Side-chain replacements in a minibinder against bacterial thymidylate kinase

An arginine stands out at this site on bacterial thymidylate kinase. It sits at the end of a short strand, offering both a positive charge and a long stem for nonpolar contact, with helices and loops forming the surface around it.

The target sequence was: MTGPRYIAFEGAEGCGKSTQAARYASAIDAVLTRETGGTDIGARLREILHDTSIHDMAPRAEALIAAADRAQHLDQVVRPALDAGRTVVSDRSVYSTLAYQGYGRRLDVDQLRQINDWATGGLWPDLVVFIDTPDDVIAERMSTRNLDRFEAAGDDFHDRVIDGFRTMAAADPDRWISVQAVGSIAQVAQSIYDSIAEWSER

The starting minibinder, 73 residues long, was: MRVYKFDNFEEFDKFLIDEFDKGFTPPVLIESNGDKYYLAIFDYEEFMESRGDPKSLQKLFEKAKEELLELIE

A model of the two together, with the target as the first chain:
């Protein structure tokens, strides 16, 4: 009963996810990667997805571009690293598509699961760490940044995304853990480490 | 590969986030020792040449680990 091998960190924009993913990857000697933009091709796709000058991208197009990035990333990075015996920590995963394009853009979540199951060749994270940051903390962190297309979307979109993450975490506790992002960076990092260790004992 | 040393987590975290914001970032390995952090960012061609062979990629990861450990001293 070794720990999880493919671990995704998920959460809303500004939740501290990237910081915590890096700390955890360091703590367990994992390969750290991210979606979107984890490959050369993916970086070009990410530019399209995040470009605030694009005003009329269809939700289905958004989802398919994210799936294309994911297919490339799993082929070039995640699967090879796992096959080489490494644990992979990914900053975002397929569950970001379900949250943002499914719940946020109101696309059919079951169809998105099917499309992404095909795109990933059936490879899904073993464990999803949801960084559940209070809304007021997120708002404070975001107030000082230049925002991308997702960060600049309206409050209703962000509410649906956060509720989407919470819904998915509640629906699949065998794969998801939720960590409240309150306290210092070090305190949250310790909570994540302890929660994953407890998960691994199940 | 490119390897980096940071005197504290805050410098490391800011650098890594800035690298991710530049668009393409190959997978990375991270080591820590006390308050210091050490980062290996793979050369894209180097990683891509190794990805199709688990033994070659394992050796690449081992080389990166050795490079990071040399910086710790």
């Amino acid at each position: 009963m070794t720990g999880p091998r493919y671990i995704a960190f998920e959460g809303a924009e500004g939740c501290g996810k990237s910081t915590q993913a890096a700390r955890y990857a360091s703590a367990i000697d994992a390969v750290l990667t991210r979606e979107t933009g984890g490959t050369d091709i993916g970086a070009r796709l990410r530019e399209i997805l995040h470009d605030t000058s694009i005003h009329d991208m269809a939700p289905r197009a958004e989802a398919l571009i994210a799936a294309a990035d994911r297919a490339q990333h799993l082929d070039q990075v995640v699967r090879p690293a796992l096959d080489a015996g490494r644990t992979v920590v990914s900053d975002r995963s397929v569950y970001s598509t379900l949250a943002y394009q499914g719940y946020g853009r109101r696309l059919d979540v079951d169809q998105l699961r099917q499309i992404n199951d095909w795109a990933t060749g059936g490879l899904w994270p073993d464990l999803v760490v949801f960084i559940d940051t209070p809304d007021d903390v997120i708002a404070e962190r975001m107030s000082t940044r230049n925002l991308d297309r997702f960060e600049a979307a309206g409050d209703d979109f962000h509410d649906r995304v956060i509720d989407g993450f919470r819904t998915m975490a509640a629906a699949d506790p065998d794969r998801w853990i939720s960590v409240q992002a309150v306290g210092s960076i070090a305190q949250v990092a310790q909570s994540i480490y302890d929660s994953i260790a407890e998960w691994s004992e199940r | 590969m490119r390897v980096y040393k940071f005197d504290n987590f805050e410098e490391f975290d800011k650098f890594l986030i800035d690298e991710f914001d530049k668009g393409f970032t190959p997978p990375v390995l991270i080591e820590s020792n006390g308050d210091k952090y050490y980062l290996a960012i793979f050369d894209y061609e180097e990683f891509m040449e190794s990805r199709g062979d688990p033994k070659s990629l394992q050796k690449l990861f081992e080389k990166a680990k050795e490079e990071l450990l040399e910086l710790i001293e």

All structures and binding outcomes described here were computed, and none was measured.

In the starting model, the binder's Phe20 lay against that arginine, target Arg34. The binder's second strand paired with the target's strand through a backbone hydrogen bond between binder Val28 and target Leu32, while its helices met the surrounding surface. Each design was made from, and compared with, the best one so far, called the reference.

With Y37W, Y44S and F47Y installed, the design proved a superior binder in the prediction. On the third strand, Trp37 rested against target Arg23 and Ser26, which the smaller tyrosine had hardly reached. In the second helix, Phe47 had leaned on target Val77, whereas Tyr47, with its added hydroxyl, hydrogen-bonded to the backbone of target Gln76 and Val77. Ser44 gave up the old tyrosine's contact with target Asp40. Elsewhere, binder Asp21 gained a salt bridge to target Arg34, and binder Phe20 reached target Thr33. No single replacement could be credited, and all three entered the reference.

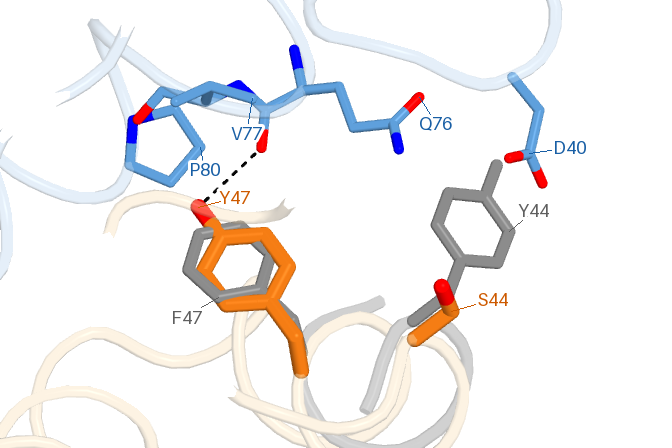
F47Y and Y44S beside target Asp40, Gln76, Val77 and Pro80, with old side chains in gray, new ones in orange and target residues in blue. Dashes in these pictures mark polar contacts in a single prediction; the text goes by what most predictions agree on, which may be fewer bonds.

Binding was evaluated for Y47R and Q58K, which together hurt predicted binding severely. Tyr47 had bonded to the target backbone, while Gln58, in the third helix, had only grazed target Ala84. The new design could not be placed reliably, so its contacts were unknown. A flexible, charged arginine may have been a poor substitute for a ring beside the nonpolar target Val77. The reference was kept.

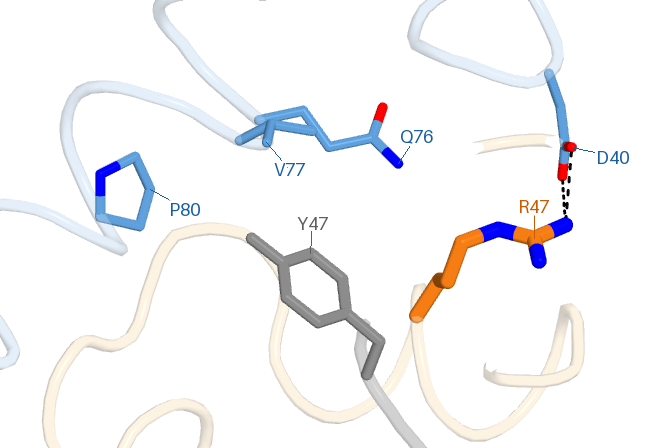
Y47R with target Asp40, Gln76, Val77 and Pro80.

Introducing F9Y and M48P gave a steep decline in predicted binding. Tyr9, in the first helix, kept the phenylalanine's contacts with target Thr19 and Arg23, added a hydrogen bond to the Thr19 backbone and reached target Ile185. Pro48, however, lost the methionine's contact with target Gln76. Binder Tyr47 also lost its bond to that residue, and the salt bridge to target Arg34 disappeared. Proline lacks the backbone hydrogen that a helix relies on, so it may have disturbed the second helix. Neither replacement was retained.

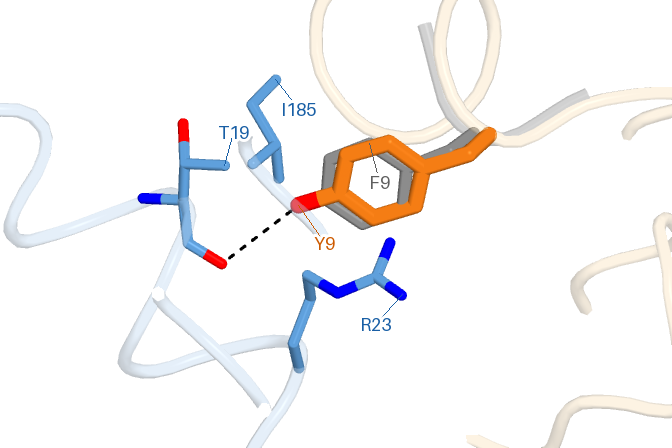
F9Y with target Thr19, Arg23 and Ile185.

Given F20I and P54L, the binder was expected to bind the target far worse. Phe20, in the first helix, had spread across target Leu32, Thr33 and Arg34. Ile20 met only Arg34 and Gly37, and its backbone no longer bonded to the arginine, which also lost its salt bridge. In the third helix, Leu54 touched target Asp83 as proline had. The losses suggested that a branched side chain could not stand in for the flat ring, and the pair was dropped.

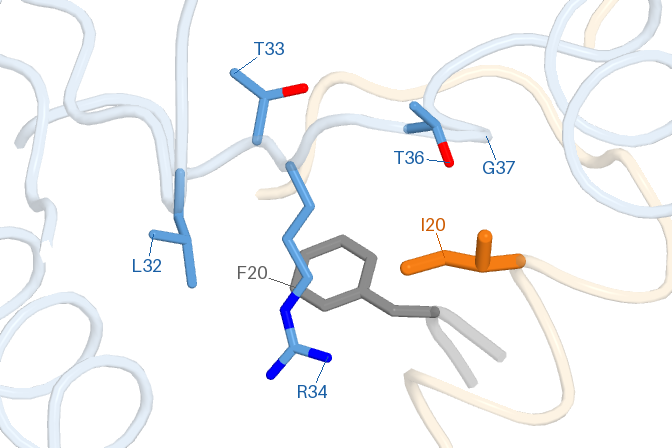
F20I with target Leu32, Thr33, Arg34 and Gly37.

Predicted affinity after F9V and F12H stood below that of the reference. In the first helix, Phe9 had covered target Thr19 and Arg23, and Phe12 had met target Ala22. Val9 merely brushed Arg23, and His12 scarcely reached Ala22. Smaller or more polar side chains probably buried less of this target helix, and the reference stayed unchanged.

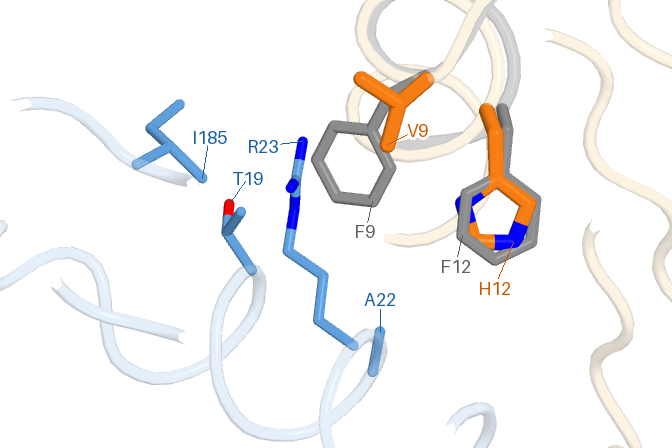
F9V and F12H with target Thr19, Ala22 and Arg23.

Once D13F and F24K were introduced, the design became a tighter binder in the model. Asp13 had hydrogen-bonded to target Thr19, whereas Phe13 lay across target Ser18, Thr19 and Ala22. In the loop after the first helix, Lys24 surrendered the phenylalanine's contacts with target Gly38, Thr39 and Asp40. Binder Arg51 gained a salt bridge to target Asp75, while binder Phe12 and Phe20 lost some packing. Broader coverage of the target helix may have outweighed these losses. Both replacements were carried forward.

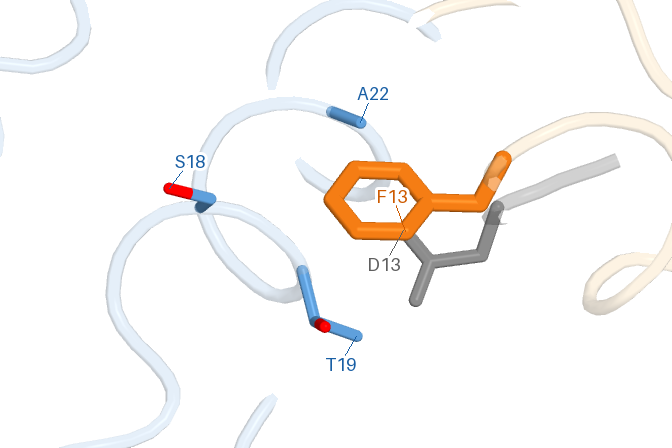
D13F with target Ser18, Thr19 and Ala22.

With W37Y and M48N installed, the design was predicted to be an inferior binder. Returning to tyrosine loosened the contact with target Arg23 and Ser26, and the short, polar Asn48 hardly reached target Gln76, where methionine had rested. A new hydrogen bond between binder Ser32 and target Ser26 apparently did not make up for the shorter reach. The reference kept Trp37 and Met48.

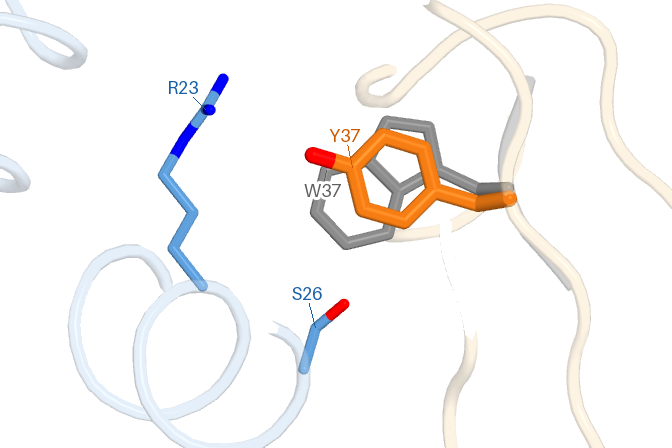
W37Y with target Arg23 and Ser26.

Binding was evaluated for S32L and R51L, which greatly hurt it in the prediction. Ser32, on the second strand, had lightly touched target Ser26. Arg51, in the second helix, had bonded to target Asp75 and lain along Gln76 and Pro80. No dependable arrangement of the new complex emerged, so contacts could not explain the result or show which leucine was responsible. Both were discarded.

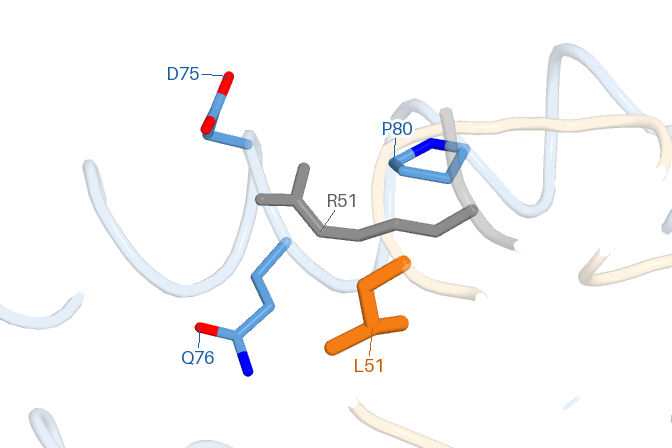
R51L with target Asp75, Gln76 and Pro80.

Introducing I30Y and E31Q brought a large decline in modelled binding. On the second strand, Ile30 had fitted among target Ala22, Ser26 and Leu32. Tyr30 kept those neighbours and added hydrogen bonds to the target backbone, while Gln31 removed a negative charge near target Asp29. Both looked helpful locally, yet binder Val28 lost its packing and backbone bond with target Leu32. The bulky ring may have pried the paired strands apart. The reference was kept.

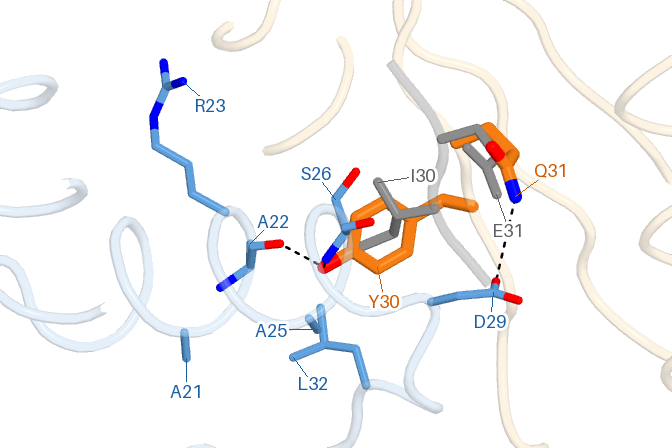
I30Y and E31Q with target Ala22, Ala25, Ser26, Asp29 and Leu32.

When given S50A and R51A, the binder was predicted to bind the target better. Position 50 made no lasting target contact as either residue. Ala51 still touched target Pro80 but lost the arginine's links to Asp75 and Gln76, and binder Tyr47 shifted from target Gln76 to Val77. The salt bridge to Asp75 was evidently dispensable. The contacts did not clearly explain the gain, though alanine's preference for helices may have steadied the second helix. This design became the reference.

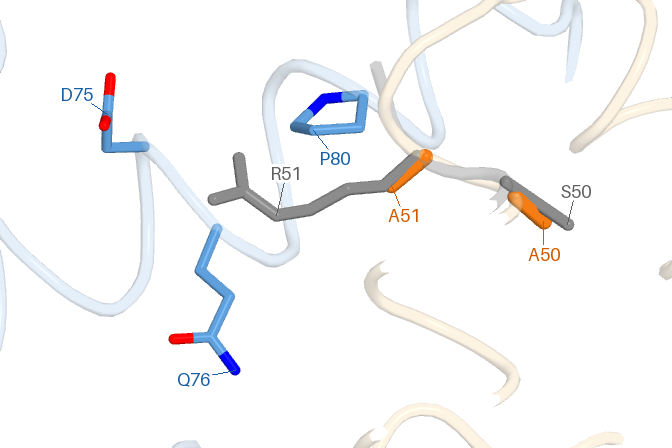
R51A and S50A with target Asp75, Gln76 and Pro80.

Computed affinity after I17Q and K65E stood far below that of the reference. Lys65, in the third helix, had formed a salt bridge with target Asp29, and Ile17, in the first, had made no consistent target contact. The new complex was too uncertain to read. Glutamate could have repelled Asp29, and glutamine could have unsettled the binder's own nonpolar packing. Neither was retained.

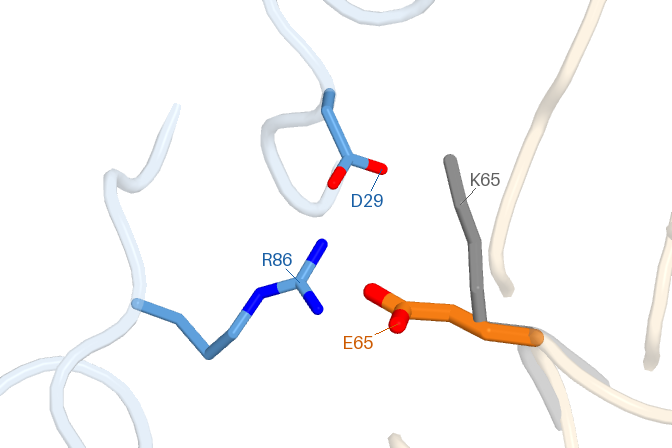
K65E laid onto the earlier design's pose, with target Asp29 and Arg86.

Once P27A and Q58K were introduced, the design became a tighter binder by prediction. Ala27, on the second strand, only skimmed target Val31 and Val77, where proline had sat closely. However, neighbouring binder Pro26 now met Val77 and bonded through its backbone to target Thr33, which binder Phe20 also regained. Lys58 grazed target Ala84 as glutamine had. Removing the rigid proline may have let the adjoining loop settle against the target. Both replacements joined the reference, and the tolerance of Lys58 pointed to Y47R as the likelier cause of that earlier pair's decline.

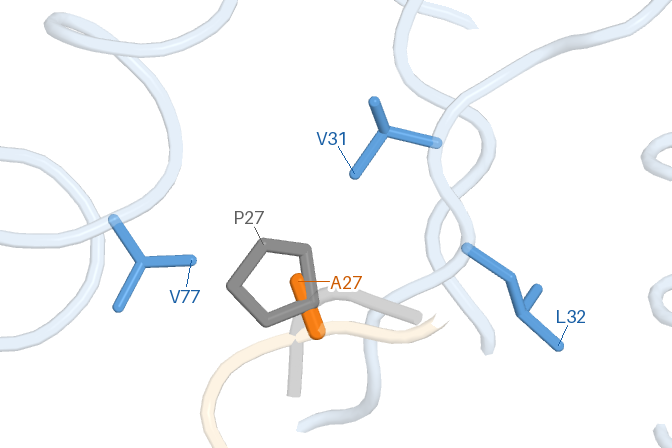
P27A with target Val31, Leu32 and Val77.

With F13A, I30Q and K58P installed, the design proved an inferior binder in the model. Ala13 lost the ring's contacts with target Ser18 and Thr19. Gln30 bonded to the backbone of target Ala30 but left Ala22 and placed a polar group beside Leu32. Pro58 sat closer to target Ala84, at the risk of bending the third helix, and binder Pro54 lost contact with target Asp83. Any of the three could have contributed, and all were dropped.

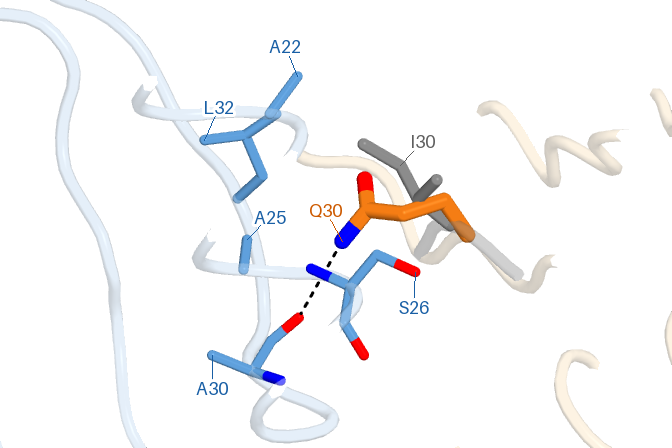
I30Q with target Ala22, Ala25, Ser26, Ala30 and Leu32.

Binding was evaluated for F20Y and V28A, which hurt predicted binding. Both positions kept their backbone hydrogen bonds, but Tyr20 no longer covered target Leu32 and Thr33, and Ala28 lost the valine's packing against Leu32. Binder Asp21 also lost its salt bridges to target Arg34 and Arg46. Backbone pairing seemed to need support from the surrounding side chains, and the reference remained.

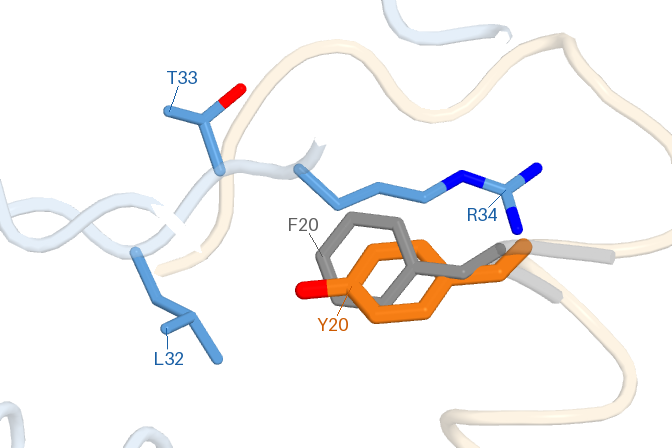
F20Y with target Leu32, Thr33 and Arg34.

Introducing V28T and Y47K produced a sharp decline in expected binding. The model found no trustworthy placement, leaving only the old contacts as a guide. Threonine would have brought a hydroxyl to where valine met target Leu32, and lysine removed the ring and hydroxyl that had engaged target Val77. Added polarity probably suited these nonpolar patches poorly. The pair was set aside.

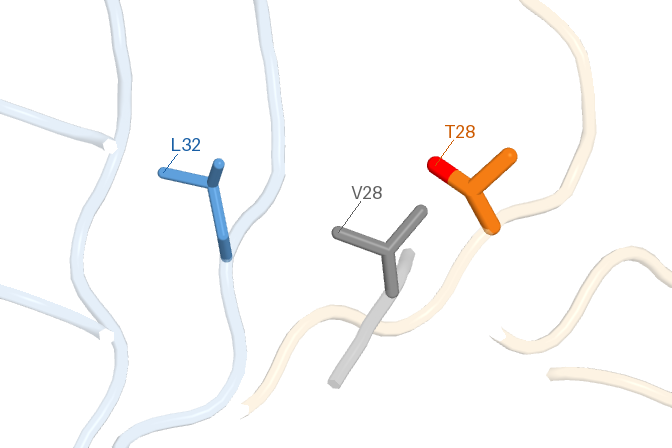
V28T laid onto the earlier design's pose, with target Leu32.

Given L29Q, S44A and K58L, the binder was predicted to bind the target worse. On the second strand, Gln29 traded the leucine's contact with target Val31 for a hydrogen bond to target Arg86. Ala44 lost the hydrogen bond that Ser44 had by then formed with target Asp40, and Leu58, like lysine, hardly touched target Ala84. The new polar bond may not have repaid the losses, and none of these replacements was kept.

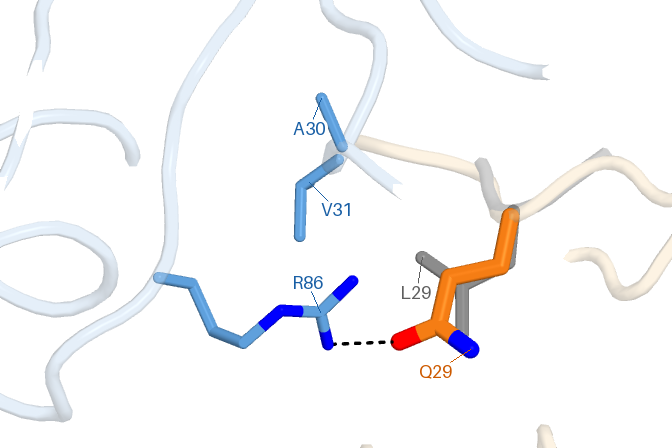
L29Q with target Ala30, Val31 and Arg86.

The best design overall carried D13F, F24K, P27A, Y37W, Y44S, F47Y, S50A, R51A and Q58K. It was predicted to bind far better than the starting design, and its interface was modelled with confidence.

Its sequence was: MRVYKFDNFEEFFKFLIDEFDKGKTPAVLIESNGDKWYLAIFDSEEYMEAAGDPKSLKKLFEKAKEELLELIE

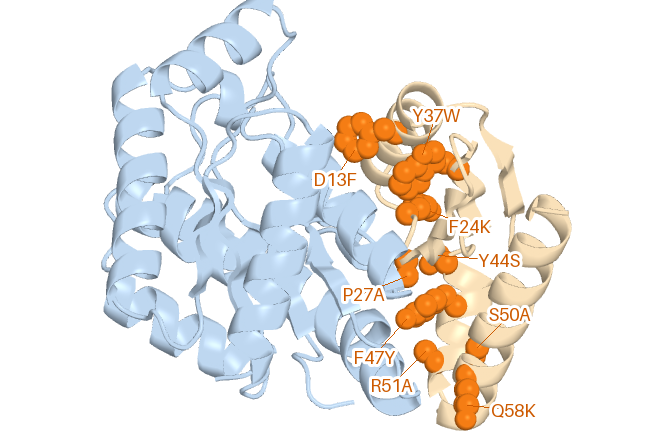
The whole final complex, with the target in pale blue, the binder in pale orange and side chains that differ from the start as orange spheres.

The predictions favored a binder strand paired with the target at Leu32 and lined with aliphatic side chains, namely binder Val28, Leu29 and Ile30, preceded by a small Ala27. At target Arg34, they favored binder Phe20 for packing and Asp21 for charge. Large rings at binder positions 9, 13 and 37 covered the target helix from Ser18 to Ser26, while binder Tyr47, Met48 and Ala51 met target Val77, Gln76 and Pro80. Binder Ser44 and Lys65 supplied partners for target Asp40 and Asp29.

Because replacements came in groups, lessons about single positions remained inferences. The predictions disfavored designs with a positive charge at binder position 47, a negative charge at 65, polar side chains at 28 to 30, isoleucine or tyrosine at 20, smaller residues in place of the rings, or new prolines within helices. Extra hydrogen bonds did not rescue designs that gave up the strand pairing or the nonpolar packing around it.